# Designing a minibinder against Salmonella AcpT

The target is the 4'-phosphopantetheinyl transferase AcpT from Salmonella typhimurium.

Target sequence: MYQVVLGKVSTLSAGQLPDALIAQAPQGVRRASWLAGRVLLSRALSPLPEMVYGEQGKPAFSAGAPLWFNLSHSGDTIALLLSDEGEVGCDIEVIRPRDNWRSLANAVFSLGEHAEMEAERPEQQLAAFWRIWTRKEAIVKQRGGSAWQIVSVDSTLPSALSVSQCQLDTLSLAVCTPTPFTLTPQTITKAL

Starting binder sequence: MTEQEIKEANFEFLRKIYIFFILAFAEEEENKGTEDGDILTDQDRKDYEIVKKAVEDYENGRSVDFEKVIKIGMEAIKRIDKKLKFY

Structure prediction before any mutation:
Amino acid sequence: MYQVVLGKVSTLSAGQLPDALIAQAPQGVRRASWLAGRVLLSRALSPLPEMVYGEQGKPAFSAGAPLWFNLSHSGDTIALLLSDEGEVGCDIEVIRPRDNWRSLANAVFSLGEHAEMEAERPEQQLAAFWRIWTRKEAIVKQRGGSAWQIVSVDSTLPSALSVSQCQLDTLSLAVCTPTPFTLTPQTITKAL
Amino acid sequence: MTEQEIKEANFEFLRKIYIFFILAFAEEEENKGTEDGDILTDQDRKDYEIVKKAVEDYENGRSVDFEKVIKIGMEAIKRIDKKLKFY
């Protein structure tokens, strides 16, 4: 079973957490999204299991917990993917121009990924860029990888893992799961 | 593997290193003005120029010391990758 939850960082980061957990929060620009993620997790599972971190920094519940998760945020939106069926990855991106996005695609995308983007009408190619980018990130995050692996993932190739994605308004969302899951706007829970 | 096949495999790996620098620069620019925009050091920029020159040299038929350049590039990638805060 999988559950996808979306919420606003600005709202969630003000949510209630135990003082011991708040004391673990980073300082600086990452604090709000870190707190928001912990608020989402605490609403889904209480009390929260102890957190551990993979070699590349992927947060996880301690060994022996029968639950897996992955978090992603972009702009003021945070996404949580929960799993009881193994390691997962999720990614969310605001669909917007970034400087040199065509050049970045030309450098980073596989031939199949680039062909997918180029097959869209010109006015749809920006959305296709984010669709492909989001999909690549979800795949790498599922395996606990780092940004370095982005340059070698070809998201058009067959996989034993399930990859599903959708667009919600100006948001691109992708998930990578060890068993079949179909992501649609209707499968997403919105947190308040 | 033939000597040429080894060279092509080394070049393909060197290109991945070069591409990762392009990604790092793009992320630095995207996060400019924040703590997350402090990604590449002066040493990383120097290493990028070495890798970029090696890619250009090979594409223009000049010899490349792949072992040396790949080592330099991979050390830079390890530093940069830690700063990208992928999670």
């Amino acid at each position: 079973m999988y559950q996808v939850v979306l919420g606003k960082v600005s709202t969630l980061s003000a949510g209630q957490l135990p003082d011991a957990l708040i004391a673990q929060a980073p300082q600086g620009v990452r604090r709000a999204s870190w707190l928001a993620g912990r608020v989402l997790l605490s609403r889904a599972l209480s009390p929260l299991p102890e957190m551990v971190y993979g070699e590349q920094g992927k947060p996880a519940f301690s060994a022996g917990a029968p639950l897996w998760f992955n978090l992603s945020h972009s702009g003021d939106t945070i996404a949580l993917l929960l799993s009881d069926e193994g390691e997962v990855g999720c990614d969310i991106e605001v669909i917007r121009p970034r400087d040199n996005w065509r050049s970045l695609a030309n450098a980073v995308f596989s031939l199949g990924e680039h062909a997918e983007m180029e097959a869209e009408r010109p006015e749809q190619q920006l959305a296709a860029f984010w669709r492909i980018w989001t999909r690549k990130e979800a795949i790498v995050k599922q395996r606990g990888g780092s940004a370095w692996q982005i340059v070698s993932v070809d998201s058009t190739l067959p996989s034993a893992l399930s990859v599903s994605q959708c667009q919600l308004d100006t948001l691109s969302l992708a998930v990578c799961t060890p068993t079949p899951f179909t992501l649609t706007p209707q499968t997403i829970t919105k947190a308040l | 593997m033939t000597e040429q096949e080894i060279k092509e495999a080394n070049f393909e790996f060197l290109r991945k290193i070069y591409i990762f620098f392009i990604l790092a620069f793009a992320e630095e620019e995207e996060n400019k003005g924040t703590e997350d925009g402090d990604i590449l050091t002066d040493q990383d920029r120097k290493d990028y120029e070495i890798v970029k020159k090696a890619v250009e040299d090979y594409e223009n038929g000049r010899s490349v010391d792949f072992e040396k350049v790949i080592k330099i590039g991979m050390e830079a990638i390890k530093r940069i990758d830690k700063k990208l805060k992928f999670y």

Every structure and binding effect described here comes from computation, and none has been measured.

1. The first design swaps L to F at position 23 and F to N at position 86 of the binder, and is predicted to bind more weakly than the start. F23 reaches more of the target, adding L104 and I150 to W133. However, the loop residue F86 lay against a broad target patch including V140, K141 and I150, while N86 touches only S146. A small polar amide probably covers that surface poorly, though either swap could be responsible. The start remains the running best.

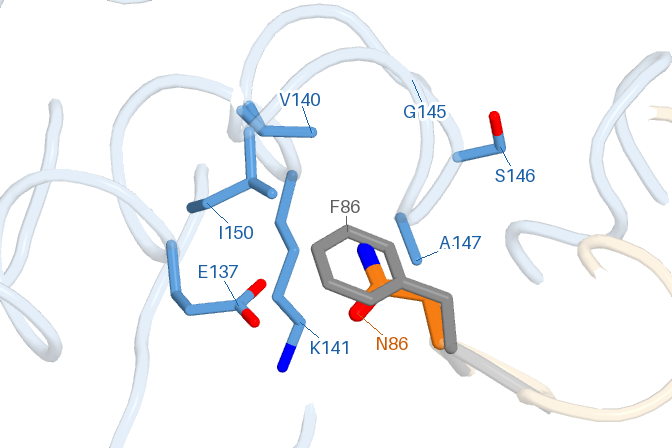
F to N at position 86, with the old side chain gray, the new one orange and target residues, including V140, K141, S146 and I150, blue. Throughout, dashed lines are the polar contacts of just the one model drawn; the discussion ignores those that don't recur across predictions.

2. Swapping I to K at position 22 and F to L at position 86 is favored by the calculation. K22 gives up isoleucine's contact with the target's A107, and L86 keeps only the target's K141, S146 and A147. Leucine preserves some hydrophobic cover, but these reduced contacts do not explain the gain. Both swaps enter the running best.

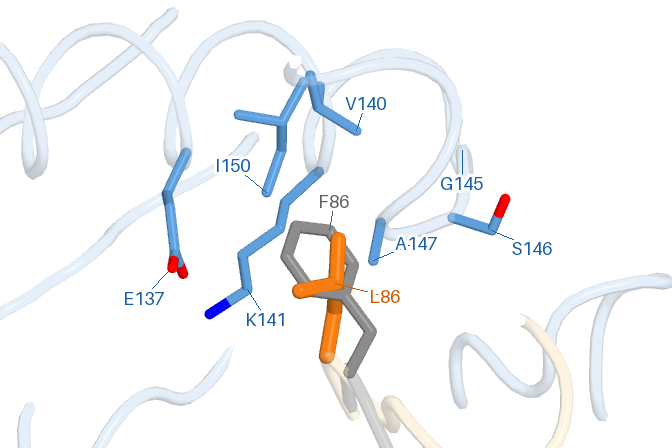
F to L at position 86, beside the target's K141, S146 and A147.

3. With E to W at position 27 and Y to W at position 87, predicted binding is far weaker. E27 formed a salt bridge with the target's R98, whereas W27 only grazes its R30. W87 retains much of tyrosine's packing, but its hydrogen bond to the target backbone moves from G145 to Q56. The lost charge pair, the altered ring fit or both may be to blame. Neither swap is kept.

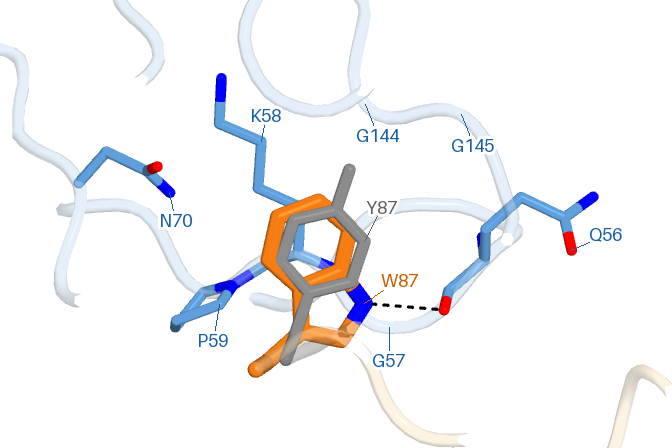
Y to W at position 87, with the target's Q56 to P59, G144 and G145.

4. The calculation strongly disfavors F to I at position 20 combined with L to I at position 23. Like phenylalanine, I20 meets the target's A147, W148 and V151, while position 23 exchanges the target's W133 for V108. The binder's M74 and I77 also lose touch with W148, suggesting looser packing around that tryptophan. The running best stands.

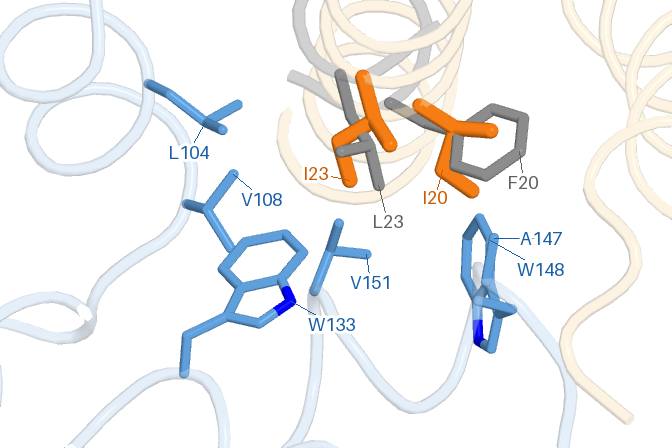
F to I at position 20 and L to I at position 23, near the target's V108, W133 and W148.

5. Next come K to M at position 16 and I to V at position 17, which are predicted to be tolerated, with little net change. M16 keeps lysine's contacts with the target's W148 and V151 and adds S152. V17 settles against W148, which isoleucine only brushed. Lost packing by the binder's A26 and M74 may offset this, and the swaps are left behind.

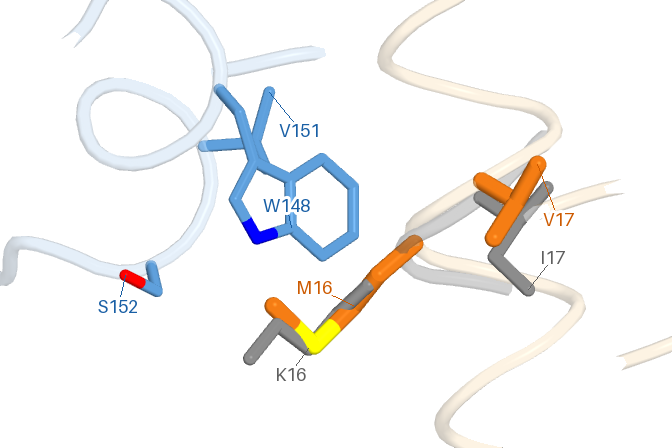
K to M at position 16 and I to V at position 17, by the target's W148, V151 and S152.

6. A design with F to I at position 20 and R to K at position 79 is predicted to bind far more weakly and is dropped. Position 79 has no lasting target contact in either form, so suspicion falls on position 20, as in design 4. I20 keeps the same target neighbors, but a smaller, branched side chain probably fills the space beside W148 less well than a flat ring.

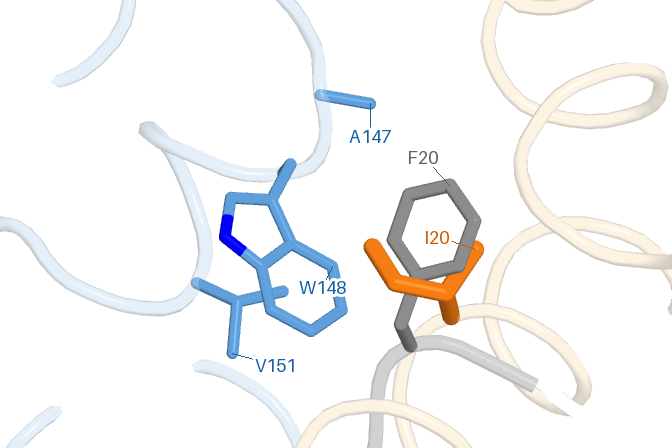
F to I at position 20, against the target's A147, W148 and V151.

7. Swapping I to V at position 19 and M to L at position 74 leaves predicted binding about the same. Valine still reaches the target's A107, V108 and V151, while L74 loses methionine's contact with the target's W148. That contact therefore looks dispensable here. The running best is unchanged.

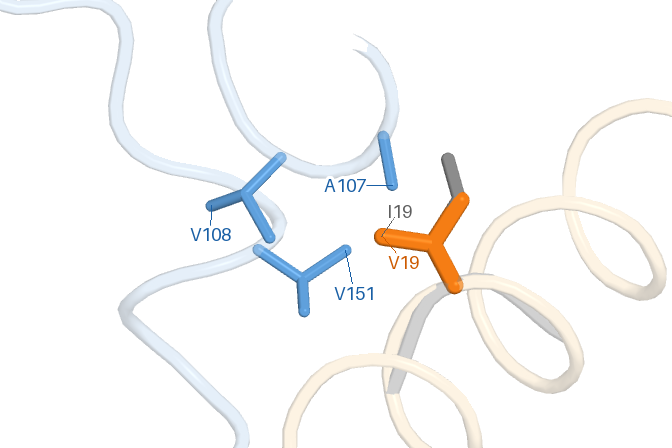
I to V at position 19, facing the target's A107, V108 and V151.

8. The pair I to G at position 19 and E to A at position 27 is predicted to be advantageous. G19 nearly lets go of the target's A107, V108 and V151, and A27 loses the salt bridge to its R98. Meanwhile, the binder's L23 and T34 gain contacts with the target's I150 and V29, respectively. Smaller side chains may let the first helix seat differently, though the contacts give no firm explanation. Both swaps are carried forward.

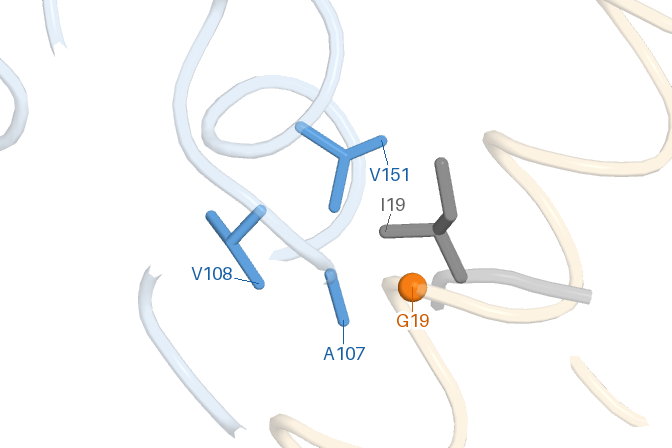
I to G at position 19, with the target's A107, V108 and V151.

9. Three swaps, I to T at position 17, E to D at position 30 and T to L at position 34, are neutral in the calculation. The shorter D30 keeps a salt bridge to the target's R98 but loses the one to R96. L34 draws back from the target's V29, and T17, like isoleucine, skims its W148. New packing by the binder's K16 and Y18 may compensate. None of the swaps is kept.

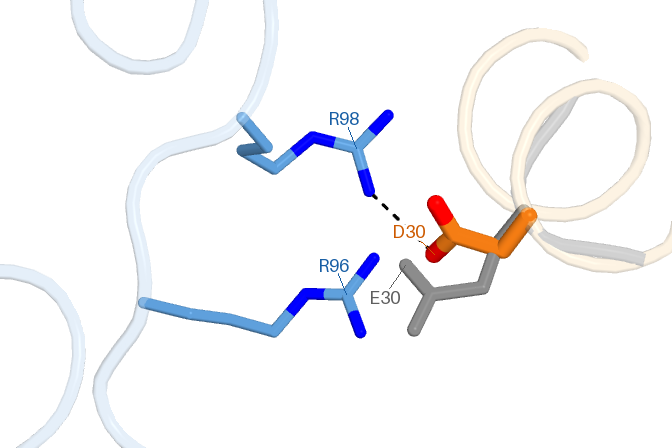
E to D at position 30, near the target's R96 and R98.

10. Combining F to I at position 20, L to F at position 23 and E to M at position 35 is predicted to be severely damaging. I20 and F23 each gain a target neighbor, but M35 loses glutamate's packing and backbone hydrogen bond at the target's V29. The binder's M74 and I77 again come away from the target's W148. This fits a need for the ring at position 20 without isolating it, and the running best holds.

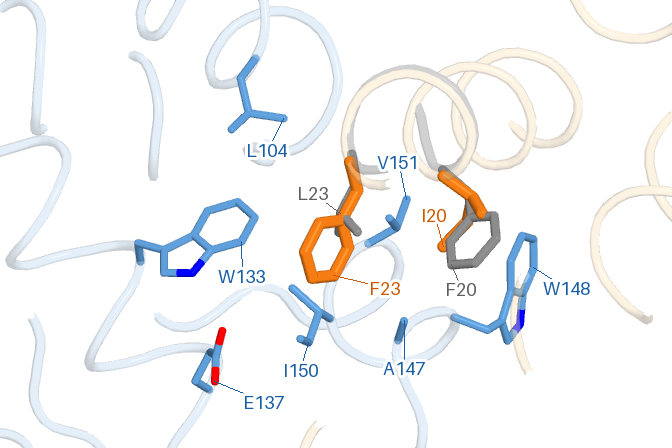
L to F at position 23 and F to I at position 20, among the target's W133, A147, W148 and I150.

11. With F to N at position 20 and D to N at position 38, the design is heavily disfavored by the calculation and set aside. Neither residue at position 38 engages the target steadily. N20 touches the target's W148 and V151 but loses A147, and a polar amide is probably a poor substitute for phenylalanine on this hydrophobic surface.

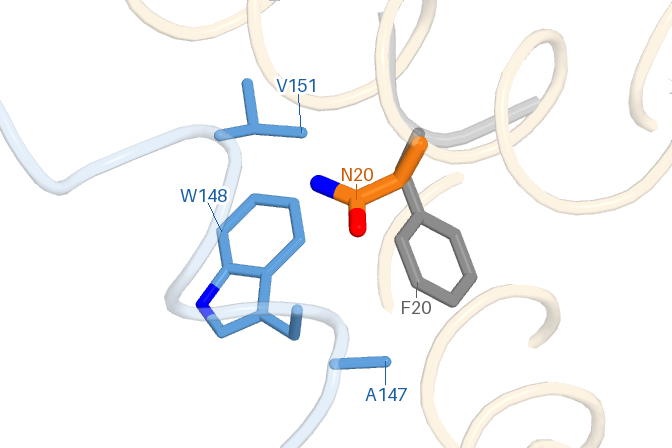
F to N at position 20, beside the target's A147, W148 and V151.

12. Swapping F to D at position 20, L to Y at position 23 and A to V at position 26 gives far weaker predicted binding. The binder cannot be placed reliably on the target, so there are no new contacts to interpret. Putting a charge where F20 met the target's A147 and W148 is one plausible cause. All three swaps are discarded.

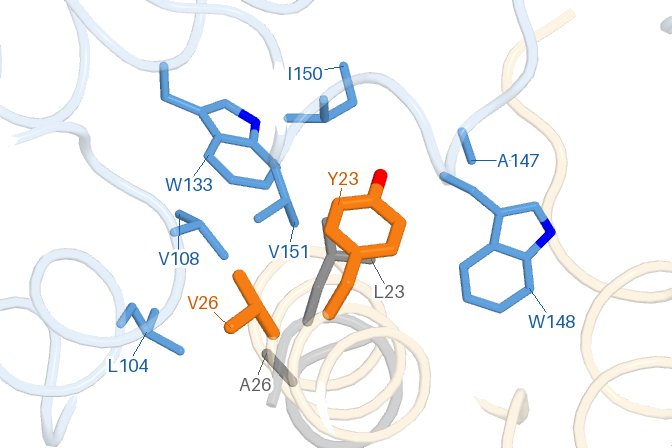
L to Y at position 23 and A to V at position 26, shown with the target's L104, W133 and I150.

13. The loop swaps E to D at position 35, D to E at position 36 and K to P at position 85 make little predicted difference. D35 still rests on the target's V29, without the hydrogen bond, and P85 mostly loses lysine's contact with the target's R30. E36 preserves the salt bridge to R30 and adds packing on V29, which may balance the losses. The running best stays.

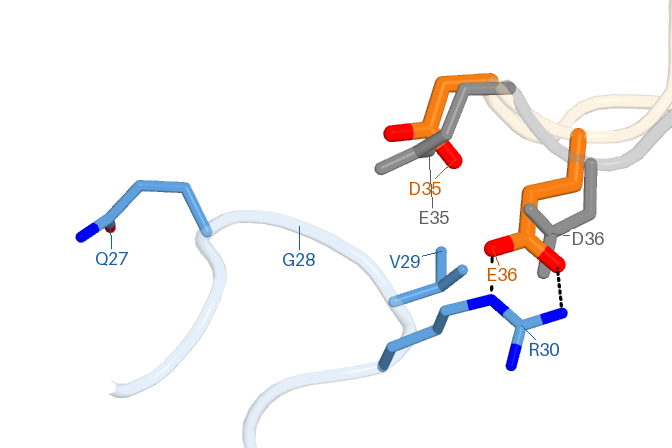
D to E at position 36 and E to D at position 35, by the target's V29 and R30.

14. A design with L to I at position 23, I to V at position 77 and L to I at position 84 is predicted to bind slightly more tightly, and becomes the running best. I23 adds the target's V108 to W133 and I150, while V77 and I84 keep their respective contacts with its W148 and A147. Fuller packing at position 23 may help, although the three swaps share the credit. The result also suggests that design 4 suffered mainly from losing F20.

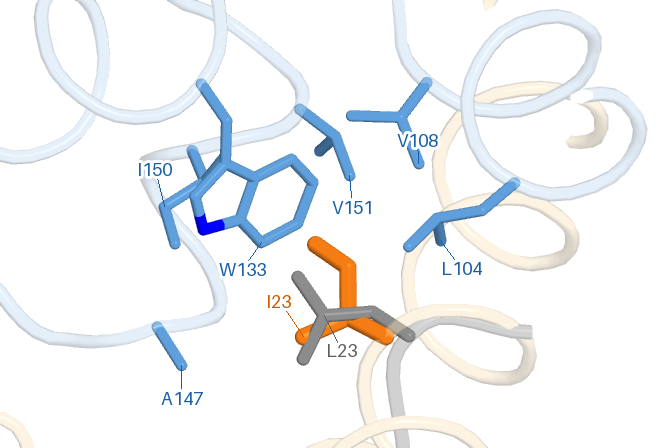
L to I at position 23, among the target's V108, W133 and I150.

15. Swapping K to P at position 32, L to I at position 40 and S to G at position 63 is predicted to be tolerated, with no clear gain. These loop positions make no persistent target contact before or after, which fits the flat result. They are not carried forward.

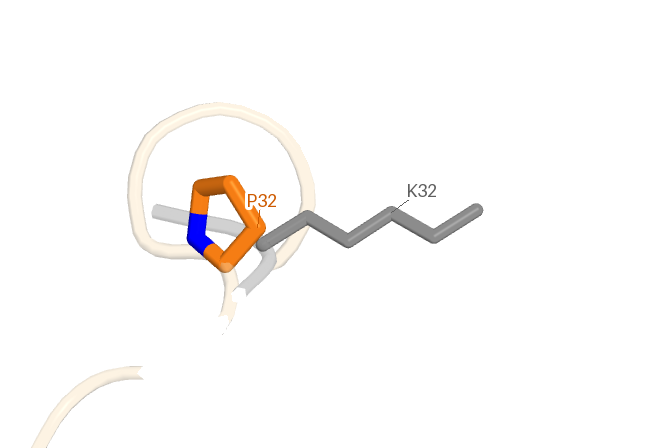
K to P at position 32, with no target residue close enough to draw.

Design 14 is the best overall and is strongly favored over the start by the calculation. It carries G19, K22, I23, A27, V77, I84 and L86.

Final binder sequence: MTEQEIKEANFEFLRKIYGFFKIAFAAEEENKGTEDGDILTDQDRKDYEIVKKAVEDYENGRSVDFEKVIKIGMEAVKRIDKKIKLY

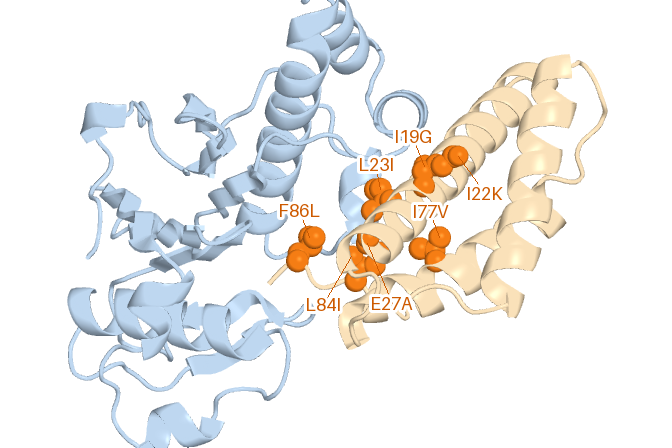
The final complex, with the target pale blue, the binder pale orange and side chains that differ from the start as orange spheres.

The predictions favor a binder that surrounds the target's W148 and covers the hydrophobic surface beside it. The clearest preference is phenylalanine at binder position 20: every design with I, N or D there fares far worse, although each also carries other swaps. Aliphatic side chains suit position 23, against the target's W133 and I150, and positions 77, 84 and 86. Small residues at positions 19 and 27 are favored as a pair, so more contact is not always better.

Around this core, the best model keeps acidic side chains at binder positions 30 and 36 facing target arginines, D81 hydrogen bonding to the target's S146 to W148 stretch, and Y87 lying between the target's P59 and G145. Their individual contributions are untested. Besides losing F20, the changes to avoid on these predictions are tryptophans at positions 27 and 87 together, and phenylalanine at 23 paired with a polar asparagine at 86.